The target was SecB, a protein-export protein from Pseudomonadota; the sequence used may be only one domain of it. SecB is a chaperone that keeps newly made proteins loosely folded until they can be exported.

Target, SecB: MSDPDPRADGVAQPGEDPNAPEFSLQSVYLKDCSFEAPRGPRIQGEWNPQIGLDLNTASEAVSPEMREIVLTVSITAKIGDNTAFLVEVQQAGLFGVRNLNEDEYRRAVAAVAPAVLFPYARANIANLVTQGGFPQLLLPPVNFDALYMRSLADAAATSQQADQAPPALNS

The binder was a nanobody, a single antibody domain that meets its target mainly through three loops, CDR1, CDR2 and CDR3. Residues of both proteins are numbered sequentially along the chains shown.

Starting nanobody, the first template: EVQLVESGGGLVQTGGSLRLSCTASGSISRFYNIGWYRQVPGTQYELVAGIFGDDLKEYEDSVKGRFTISRDNAKNTLYLQMNSLKPEDTGMYYCAGRDRETGADSWGQGTQVTVSS

Structure prediction before any mutation:
């Protein structure tokens, strides 16, 4: 007979349930970034670019308890047919993961983690674009939970299995 | 208390196959997020394949389509079937899982896989 539940022995510390669900940010870091302005900040007249935004989330377990999740945010700014700048950040976080069932796990990776990482990515993009000599670009808020729920509905409509390790986010 | 022990490693030529086994000294169903990790010397561990949550299988991109993870609860064993092996698959392979009763990760001692050209 294996050992009894630690809480049953009274040795468990208050608020520490080893079976409680947990998904928590342990550290945050910029894994990669790039900024490119083919012609530099040649702004004449009103600055009114067409902004293309792409969001992608990748995920990898580092250990049974720890998972690295990378939110890639890619921005293209165009004036007419000309690219003013391209910027991309790979904003990473190391997350502690405990006792999530399959549905909780998928939502944590696809929605919760990107939502936590996005403000850091927004700040890095704003800084890179400003350092490039362009007017500040502040990305609007993104509802990652709504994007995740939409992806589930789309997958159900096509009857495809969701067996990808990292969920894919499309704007 | 419950230990994980790897076996099935060895030397194999490029294109060959190996099947790794990870046997628990007790019930393997005690572990959540159980999987296979490998280490290139001097680096951190990286996931090769794992079973997360209840039954969500995940594979590293470089092994997807070539490796298959499976769990046999009756034999208390986790398997990794490795096909079409490449020299870059060489490394020490570890079985690891979160032990539900202790609340901590358990790691085996590892089994060496060496793929020659």
């Amino acid at each position: 007979m294996s050992d009894p539940d630690p809480r049953a022995d009274g040795v468990a510390q208050p608020g520490e349930d080893p079976n409680a669900p947990e998904f928590s940010l342990q550290s945050v870091y910029l894994k990669d970034c790039s900024f490119e302005a083919p012609r530099g900040p040649r702004i004449q007249g009103e600055w009114n670019p067409q902004i293309g935004l792409d969001l992608n989330t990748a995920s990898e377990a580092v250990s049974p308890e720890m998972r690295e999740i990378v939110l890639t945010v890619s921005i293209t700014a165009k004036i007419g047919d000309n690219t003013a700048f391209l910027v991309e950040v790979q904003q990473a976080g190391l997350f502690g993961v405990r006792n999530l069932n399959e549905d909780e796990y998928r939502r944590a990776v696809a929605a919760v983690a990107p939502a936590v990482l996005f403000p850091y990515a927004r700040a890095n993009i704003a800084n890179l674009v400003t350092q490039g000599g362009f007017p500040q670009l502040l990305l609007p808020p993104v509802n990652f939970d709504a994007l995740y729920m939409r992806s589930l509905a789309d997958a159900a409509a096509t009857s495809q299995q969701a067996d990808q390790a990292p969920p894919a986010l499309n704007s | 208390e419950v230990q994980l022990v790897e076996s099935g490693g060895g030397l194999v030529q490029t294109g060959g196959s190996l099947r790794l086994s990870c046997t628990a000294s007790g019930s393997i169903s005690r572990f959540y997020n159980i999987g296979w990790y490998r280490q290139v010397p001097g680096t951190q561990y990286e996931l090769v394949a794992g079973i997360f949550g209840d039954d969500l299988k995940e594979y590293e991109d470089s092994v997807k389509g070539r490796f298959t993870i499976s769990r046999d609860n009756a034999k208390n064993t986790l398997y990794l079937q490795m096909n079409s092996l490449k020299p870059e698959d060489t490394g020490m392979y570890y079985c690891a899982g979160r032990d539900r009763e202790t609340g901590a990760d358990s790691w085996g001692q590892g089994t060496q896989v060496t793929v020659s050209s």

The site on SecB combined a strand edge (A61, V62, S63), the adjoining loop residues P64 and E65, a second loop at P18, and a helix carrying E102, Y105 and R106. The charged residues R67 and R98 lay among them. On the binder, CDR2 faced the helix: F52 packed on the target's A61 and Y105, L56 lay against E102 and R106, and E58 formed a salt bridge with R67. CDR1 contributed N33, which packed on P64 and hydrogen-bonded to its backbone. In CDR3, A96 and D105 packed on P64, while the binder's R98 paired with the target's E65. Framework residues Y37, L47 and W107 filled in along the strand.

The structures were computed models, and whether each substitution strengthened, weakened or maintained binding was likewise judged by computation, not by experiment.

Mutant 1: N33D and G97R

Two substitutions were made in the template. N33, in CDR1, packed on the target's P64 and hydrogen-bonded to its backbone; N33D made it acidic. G97, in CDR3, only grazed P64; G97R gave it a long, positively charged side chain. The pair was predicted to diminish binding greatly, so the template stood. Neither new side chain could be placed with confidence. Aspartate probably suited this spot poorly because it added negative charge near the target's E65, but the two changes were not separated.

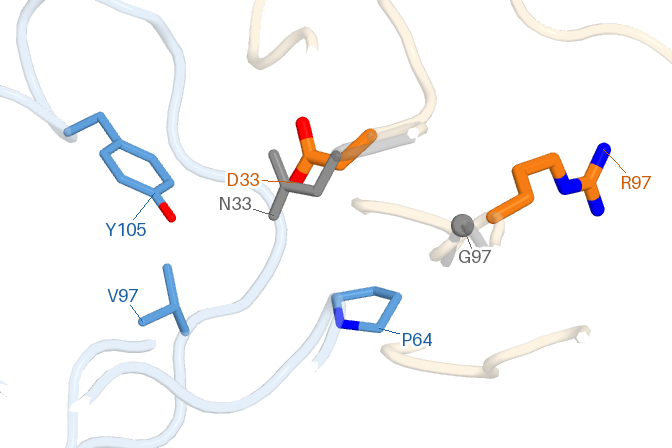
N33D and G97R in the binder, near the target's P64, V97 and Y105, with old side chains in gray, new ones in orange and target residues in blue. In every panel, a dashed line is a polar contact in that particular model; the text follows the consensus of the predictions, so the two can differ.

Mutant 2: D55H and E101Q

D55, in CDR2, made slight contact with the target's E102, and D55H replaced its acid with an aromatic ring. E101, in CDR3, had no lasting contact with the target; E101Q removed its charge. Binding was predicted to fall sharply, and the template was kept. The model gave no reliable position for either new residue, and the contacts do not explain the size of the loss.

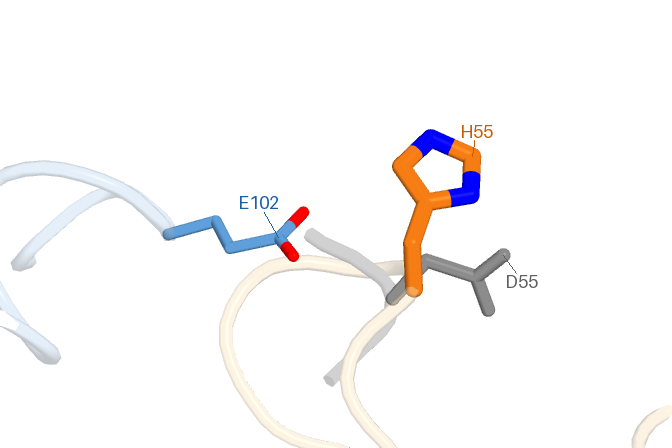
D55H in the binder, beside the target's E102.

Mutant 3: G53T and D55S

Both substitutions fell in CDR2, facing the target's helix. G53 lightly touched L100, N101, E102 and Y105, and G53T gave it a small branched side chain. D55 again started with its slight contact to E102, and D55S made it short and uncharged. Together they were predicted to boost binding, and this mutant became the new template. T53 now packed on N101, E102 and Y105, while S55 hydrogen-bonded to E102. A likely reason is that serine offered a polar partner to E102 without setting a second acid beside it.

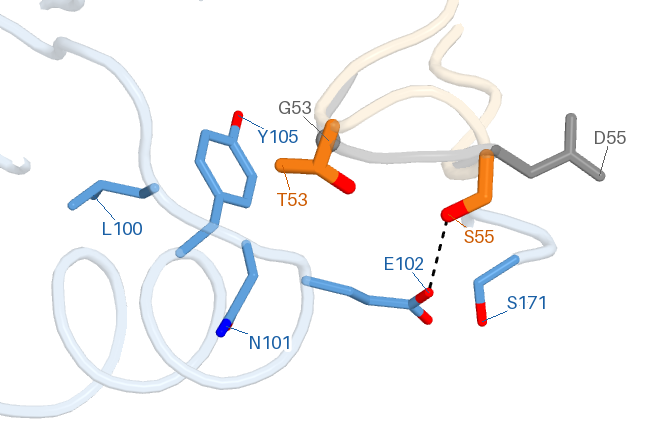
G53T and D55S in the binder, facing the target's N101, E102 and Y105.

Mutant 4: L56F and R98Y

L56, in CDR2, packed on the target's E102, Y105 and R106; L56F exchanged an aliphatic side chain for an aromatic one. The binder's R98, in CDR3, held a salt bridge with E65 but also pressed against the target's own R98, a like charge. R98Y removed that positive charge. The model predicted improved binding, and the double mutant took over as the template. F56 stayed on E102 and Y105. Y98 packed on P18, E65 and the target's R98, and hydrogen-bonded to the backbone of P18, while the binder's R100 came to rest on N19. Relief of the clash between two arginines may have outweighed the lost salt bridge, though the share owed to each substitution is unknown.

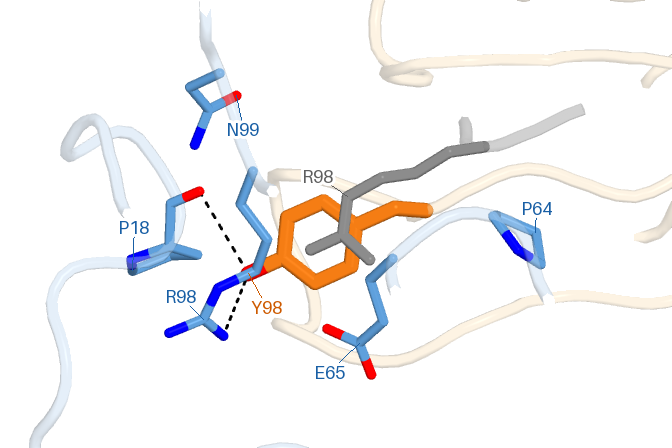
R98Y in the binder, among the target's P18, E65 and R98.

Mutant 5: T53F and F56Y

In CDR2, T53 packed on the target's N101, and T53F enlarged it to an aromatic ring. F56 lay on E102 and Y105, and F56Y added a hydroxyl group to its ring. This combination was predicted to diminish binding, so the template was unchanged. F53 gained contact with N101, E102 and Y105, and A104 reached V11, but Y56 kept only a faint touch on E102 and R106. The added polarity at position 56 may have cost more than the larger residue at 53 gained.

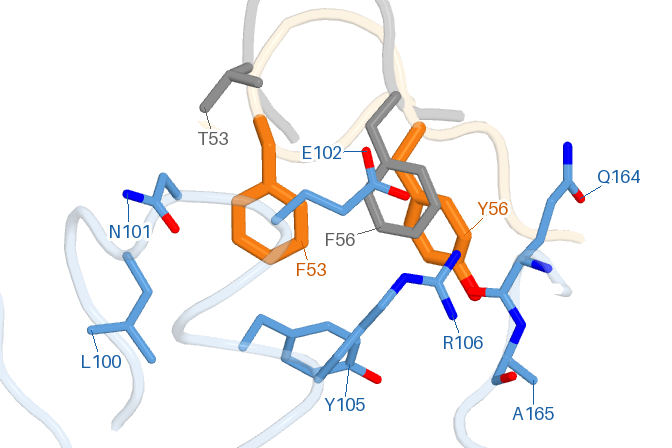
T53F and F56Y in the binder, near the target's N101, E102, Y105 and R106.

Mutant 6: A96L and D105E

Both residues sat in CDR3 against the target's P64. A96L enlarged a small nonpolar side chain. D105, which also packed on E65 despite their matching negative charges, was lengthened by D105E. A large loss of binding was predicted, leaving the template in place. Neither new side chain settled into a dependable position. Glutamate kept the unfavorable charge near E65, and leucine may have been too bulky; the pair cannot be untangled.

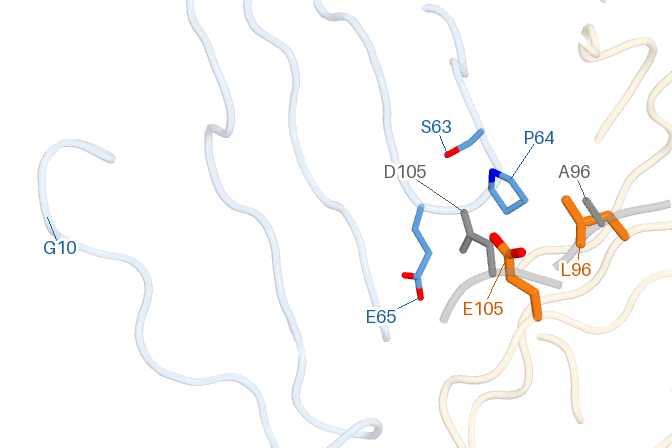
A96L and D105E in the binder, around the target's P64 and E65.

Mutant 7: N33W

This single substitution returned to N33, with its packing on P64 and hydrogen bond to that residue's backbone. N33W put a large aromatic ring there. It was predicted to weaken binding severely, and the template did not change. W33 had no trustworthy placement in the model. Tryptophan was probably too large for the space and a poor stand-in for asparagine's polar group.

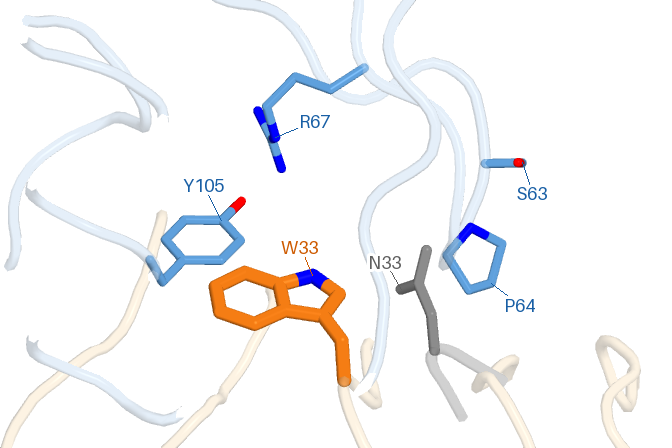
N33W in the binder, near the target's S63, P64, R67 and Y105.

Mutant 8: Y32F and Y98I

Y32, in CDR1, packed on the target's R98 and N99 and hydrogen-bonded to the backbone of L100; Y32F removed only its hydroxyl. Y98, in CDR3, packed on P18, E65 and the target's R98 and hydrogen-bonded to the backbone of P18; Y98I removed both ring and hydroxyl. Predicted binding dropped greatly, and the template was retained. F32 touched only N99, and I98 packed on P64 and E65. G103 gained a backbone hydrogen bond to the target's R98, but the binder's R100 left N19. Loss of the two tyrosine hydrogen bonds is the likeliest cause.

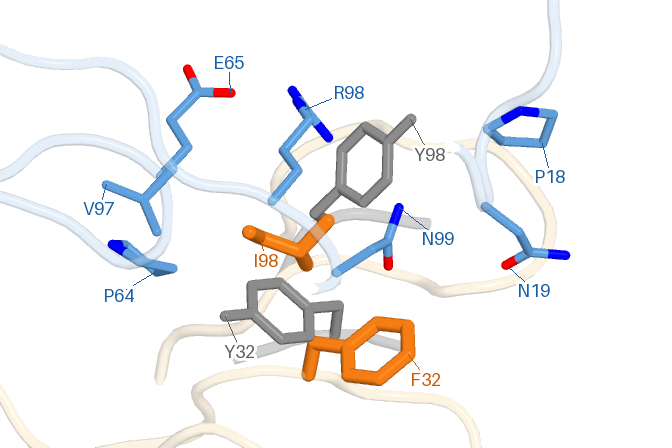
Y32F and Y98I in the binder, near the target's P18, E65, R98 and N99.

Mutant 9: Y32N and E58Y

Y32 began with the same contacts to R98, N99 and L100, and Y32N replaced its ring with a small polar side chain. E58, in CDR2, formed a salt bridge with the target's R67, and E58Y removed its charge. The model forecast much poorer binding, so the template remained. Neither replacement was positioned reliably. Giving up an aromatic contact and a charge pair together plausibly accounts for the loss, without showing which mattered more.

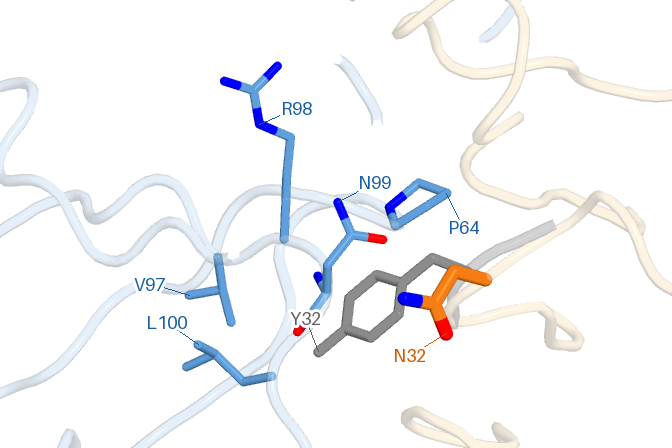
Y32N in the binder, near the target's R98, N99 and L100.

Mutant 10: T53E and G103S

T53 packed on the target's N101, and T53E gave it a negative charge. G103, in CDR3, brushed P18, and G103S added a small polar side chain. This mutant was predicted to diminish binding greatly and did not replace the template. E53 still lay on N101 and S103 still brushed P18, but the binder's R100 lost N19. One plausible factor is repulsion between E53 and the nearby acid E102.

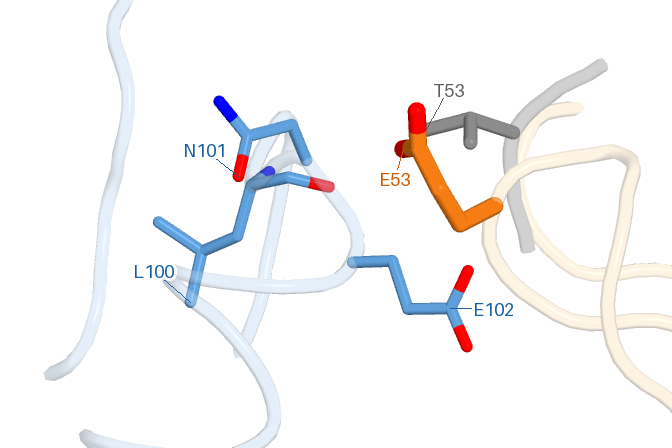
T53E in the binder, beside the target's N101 and E102.

Mutant 11: D105N

D105 packed on P64 and E65, with its negative charge close to that of E65. D105N, made alone, kept the side chain's size but removed the charge. It was predicted to boost binding, and the mutant became the template. N105 still packed on P64 and now hydrogen-bonded to the backbone of D9. Because nothing else changed, the gain belongs to this substitution, probably through relief of repulsion in an acidic neighborhood.

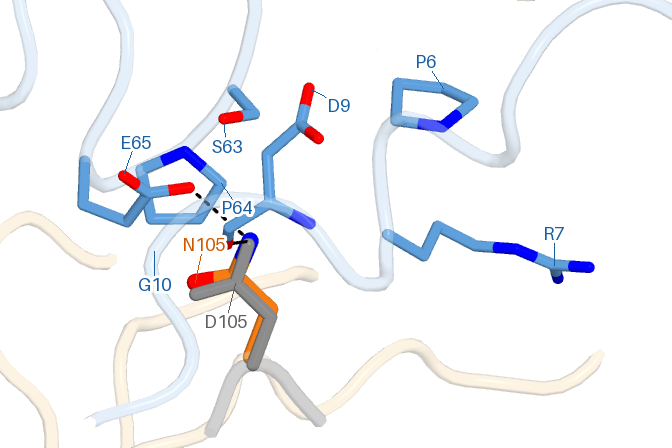
D105N in the binder, near the target's D9, P64 and E65.

Mutant 12: F56H

F56 packed on the target's E102, Y105 and R106. F56H, also made alone, substituted a smaller, more polar ring. Binding was predicted to be far weaker, and the template held. The model could not place H56 with confidence, which suggests that an aromatic ring was not enough here and that its nonpolar character counted too.

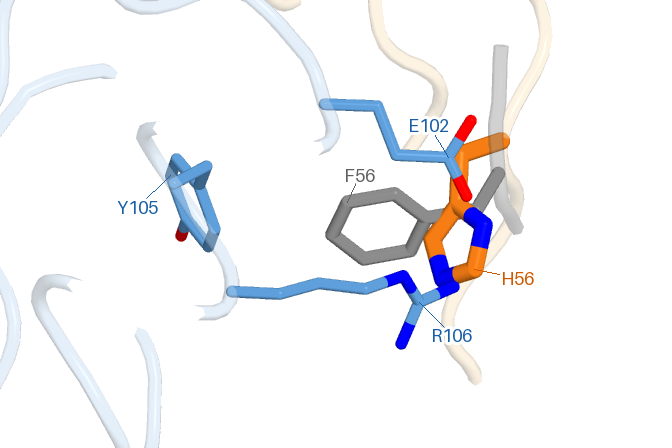
F56H in the binder, near the target's E102, Y105 and R106.

Mutant 13: E58D and G97S

E58 held its salt bridge with R67, and E58D shortened the acid. G97 still only grazed P64, and G97S added a small polar group. A steep drop in binding was predicted, so the template carried on. D58 preserved the salt bridge and S97 the light touch, yet the whole binder shifted. F56 lost E102, A96 lost P64, and N105 lost its hydrogen bond to D9. The shorter acid may have drawn the binder out of place, but G97S could also have contributed.

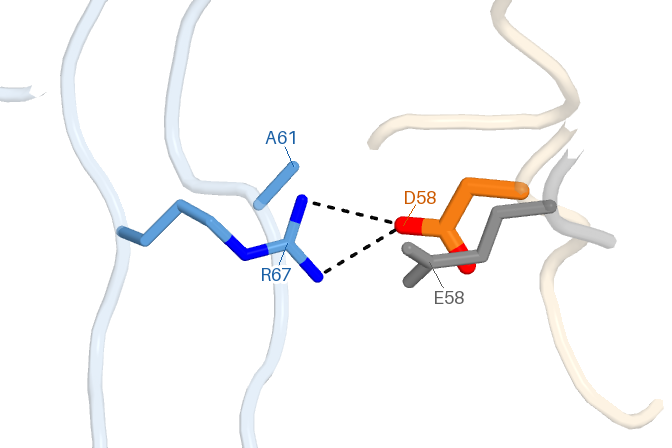
E58D in the binder, facing the target's A61 and R67.

Mutant 14: F56Y and G103S

F56 rested on E102, Y105 and R106, and F56Y added a hydroxyl. G103 shared a backbone-to-backbone hydrogen bond with the target's A12, and G103S gave it a side chain. The pair was predicted to diminish binding greatly, and the template was not replaced. Y56 kept only E102, and S103 had no stable contact. Hydrogen bonds from S55, Y98 and N105 disappeared as well, though W107 gained P64. The added polar groups may have disturbed a close fit, with no way to divide the blame.

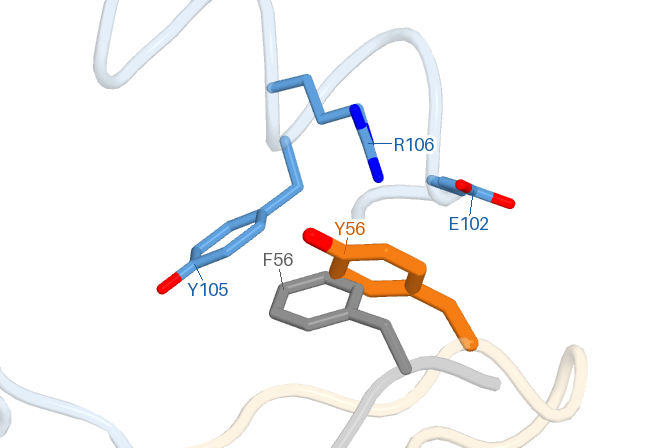
F56Y in the binder, near the target's E102, Y105 and R106.

Mutant 15: F52Y and A96Q

F52, in CDR2, packed on the target's A61 and Y105, and F52Y added a hydroxyl. A96 packed on P64, and A96Q made it longer and polar. Predicted binding suffered a large loss, and the template stayed. Neither new residue had a dependable position. Polar groups placed against largely nonpolar contacts are a reasonable explanation, but the two effects remain joined.

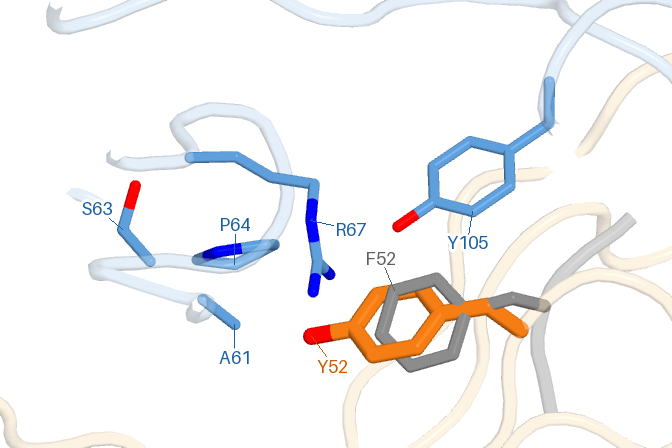
F52Y in the binder, near the target's A61, P64 and Y105.

The final design

The best design was the template established by D105N. It carried G53T, D55S, L56F, R98Y and N105 in place of D105, and was predicted to bind far better than the starting nanobody. Confidence in its modelled interface was only moderate.

Final nanobody: EVQLVESGGGLVQTGGSLRLSCTASGSISRFYNIGWYRQVPGTQYELVAGIFTDSFKEYEDSVKGRFTISRDNAKNTLYLQMNSLKPEDTGMYYCAGYDRETGANSWGQGTQVTVSS

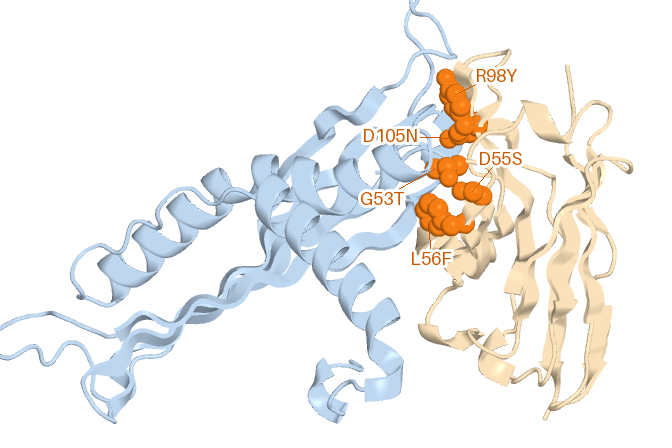
The whole final complex, with the target in pale blue, the binder in pale orange and the side chains that differ from the start as orange spheres.

What this site wants from a binder

The predictions favored a nonpolar aromatic surface against the helix. F56 covered E102, Y105 and R106, and histidine alone at that position was predicted to be much worse; tyrosine also fared poorly, though always with a partner change. F52 belonged to the same patch, where tyrosine was tried only alongside A96Q. Next to them, small polar residues suited positions 53 and 55: T53 packed on the helix and S55 hydrogen-bonded to E102. Extra negative charge near E102 is best avoided.

At P64, the models favored N33, with its hydrogen bond to the backbone, and a small A96. Tryptophan at 33 was clearly disfavored, while the evidence against larger residues at 96 came from paired changes. Near E65, a neutral N105 was preferred to an acid, the clearest single lesson here. Tyrosines at 32 and 98 appeared valuable for combining ring contacts with hydrogen bonds to the backbone of L100 and P18, and a positive charge at 98 would face the target's own R98. E58 should probably stay, since its acid paired with R67 and both replacements accompanied large predicted losses. Glycines 97 and 103 are also prudent to keep, although neither was tested alone.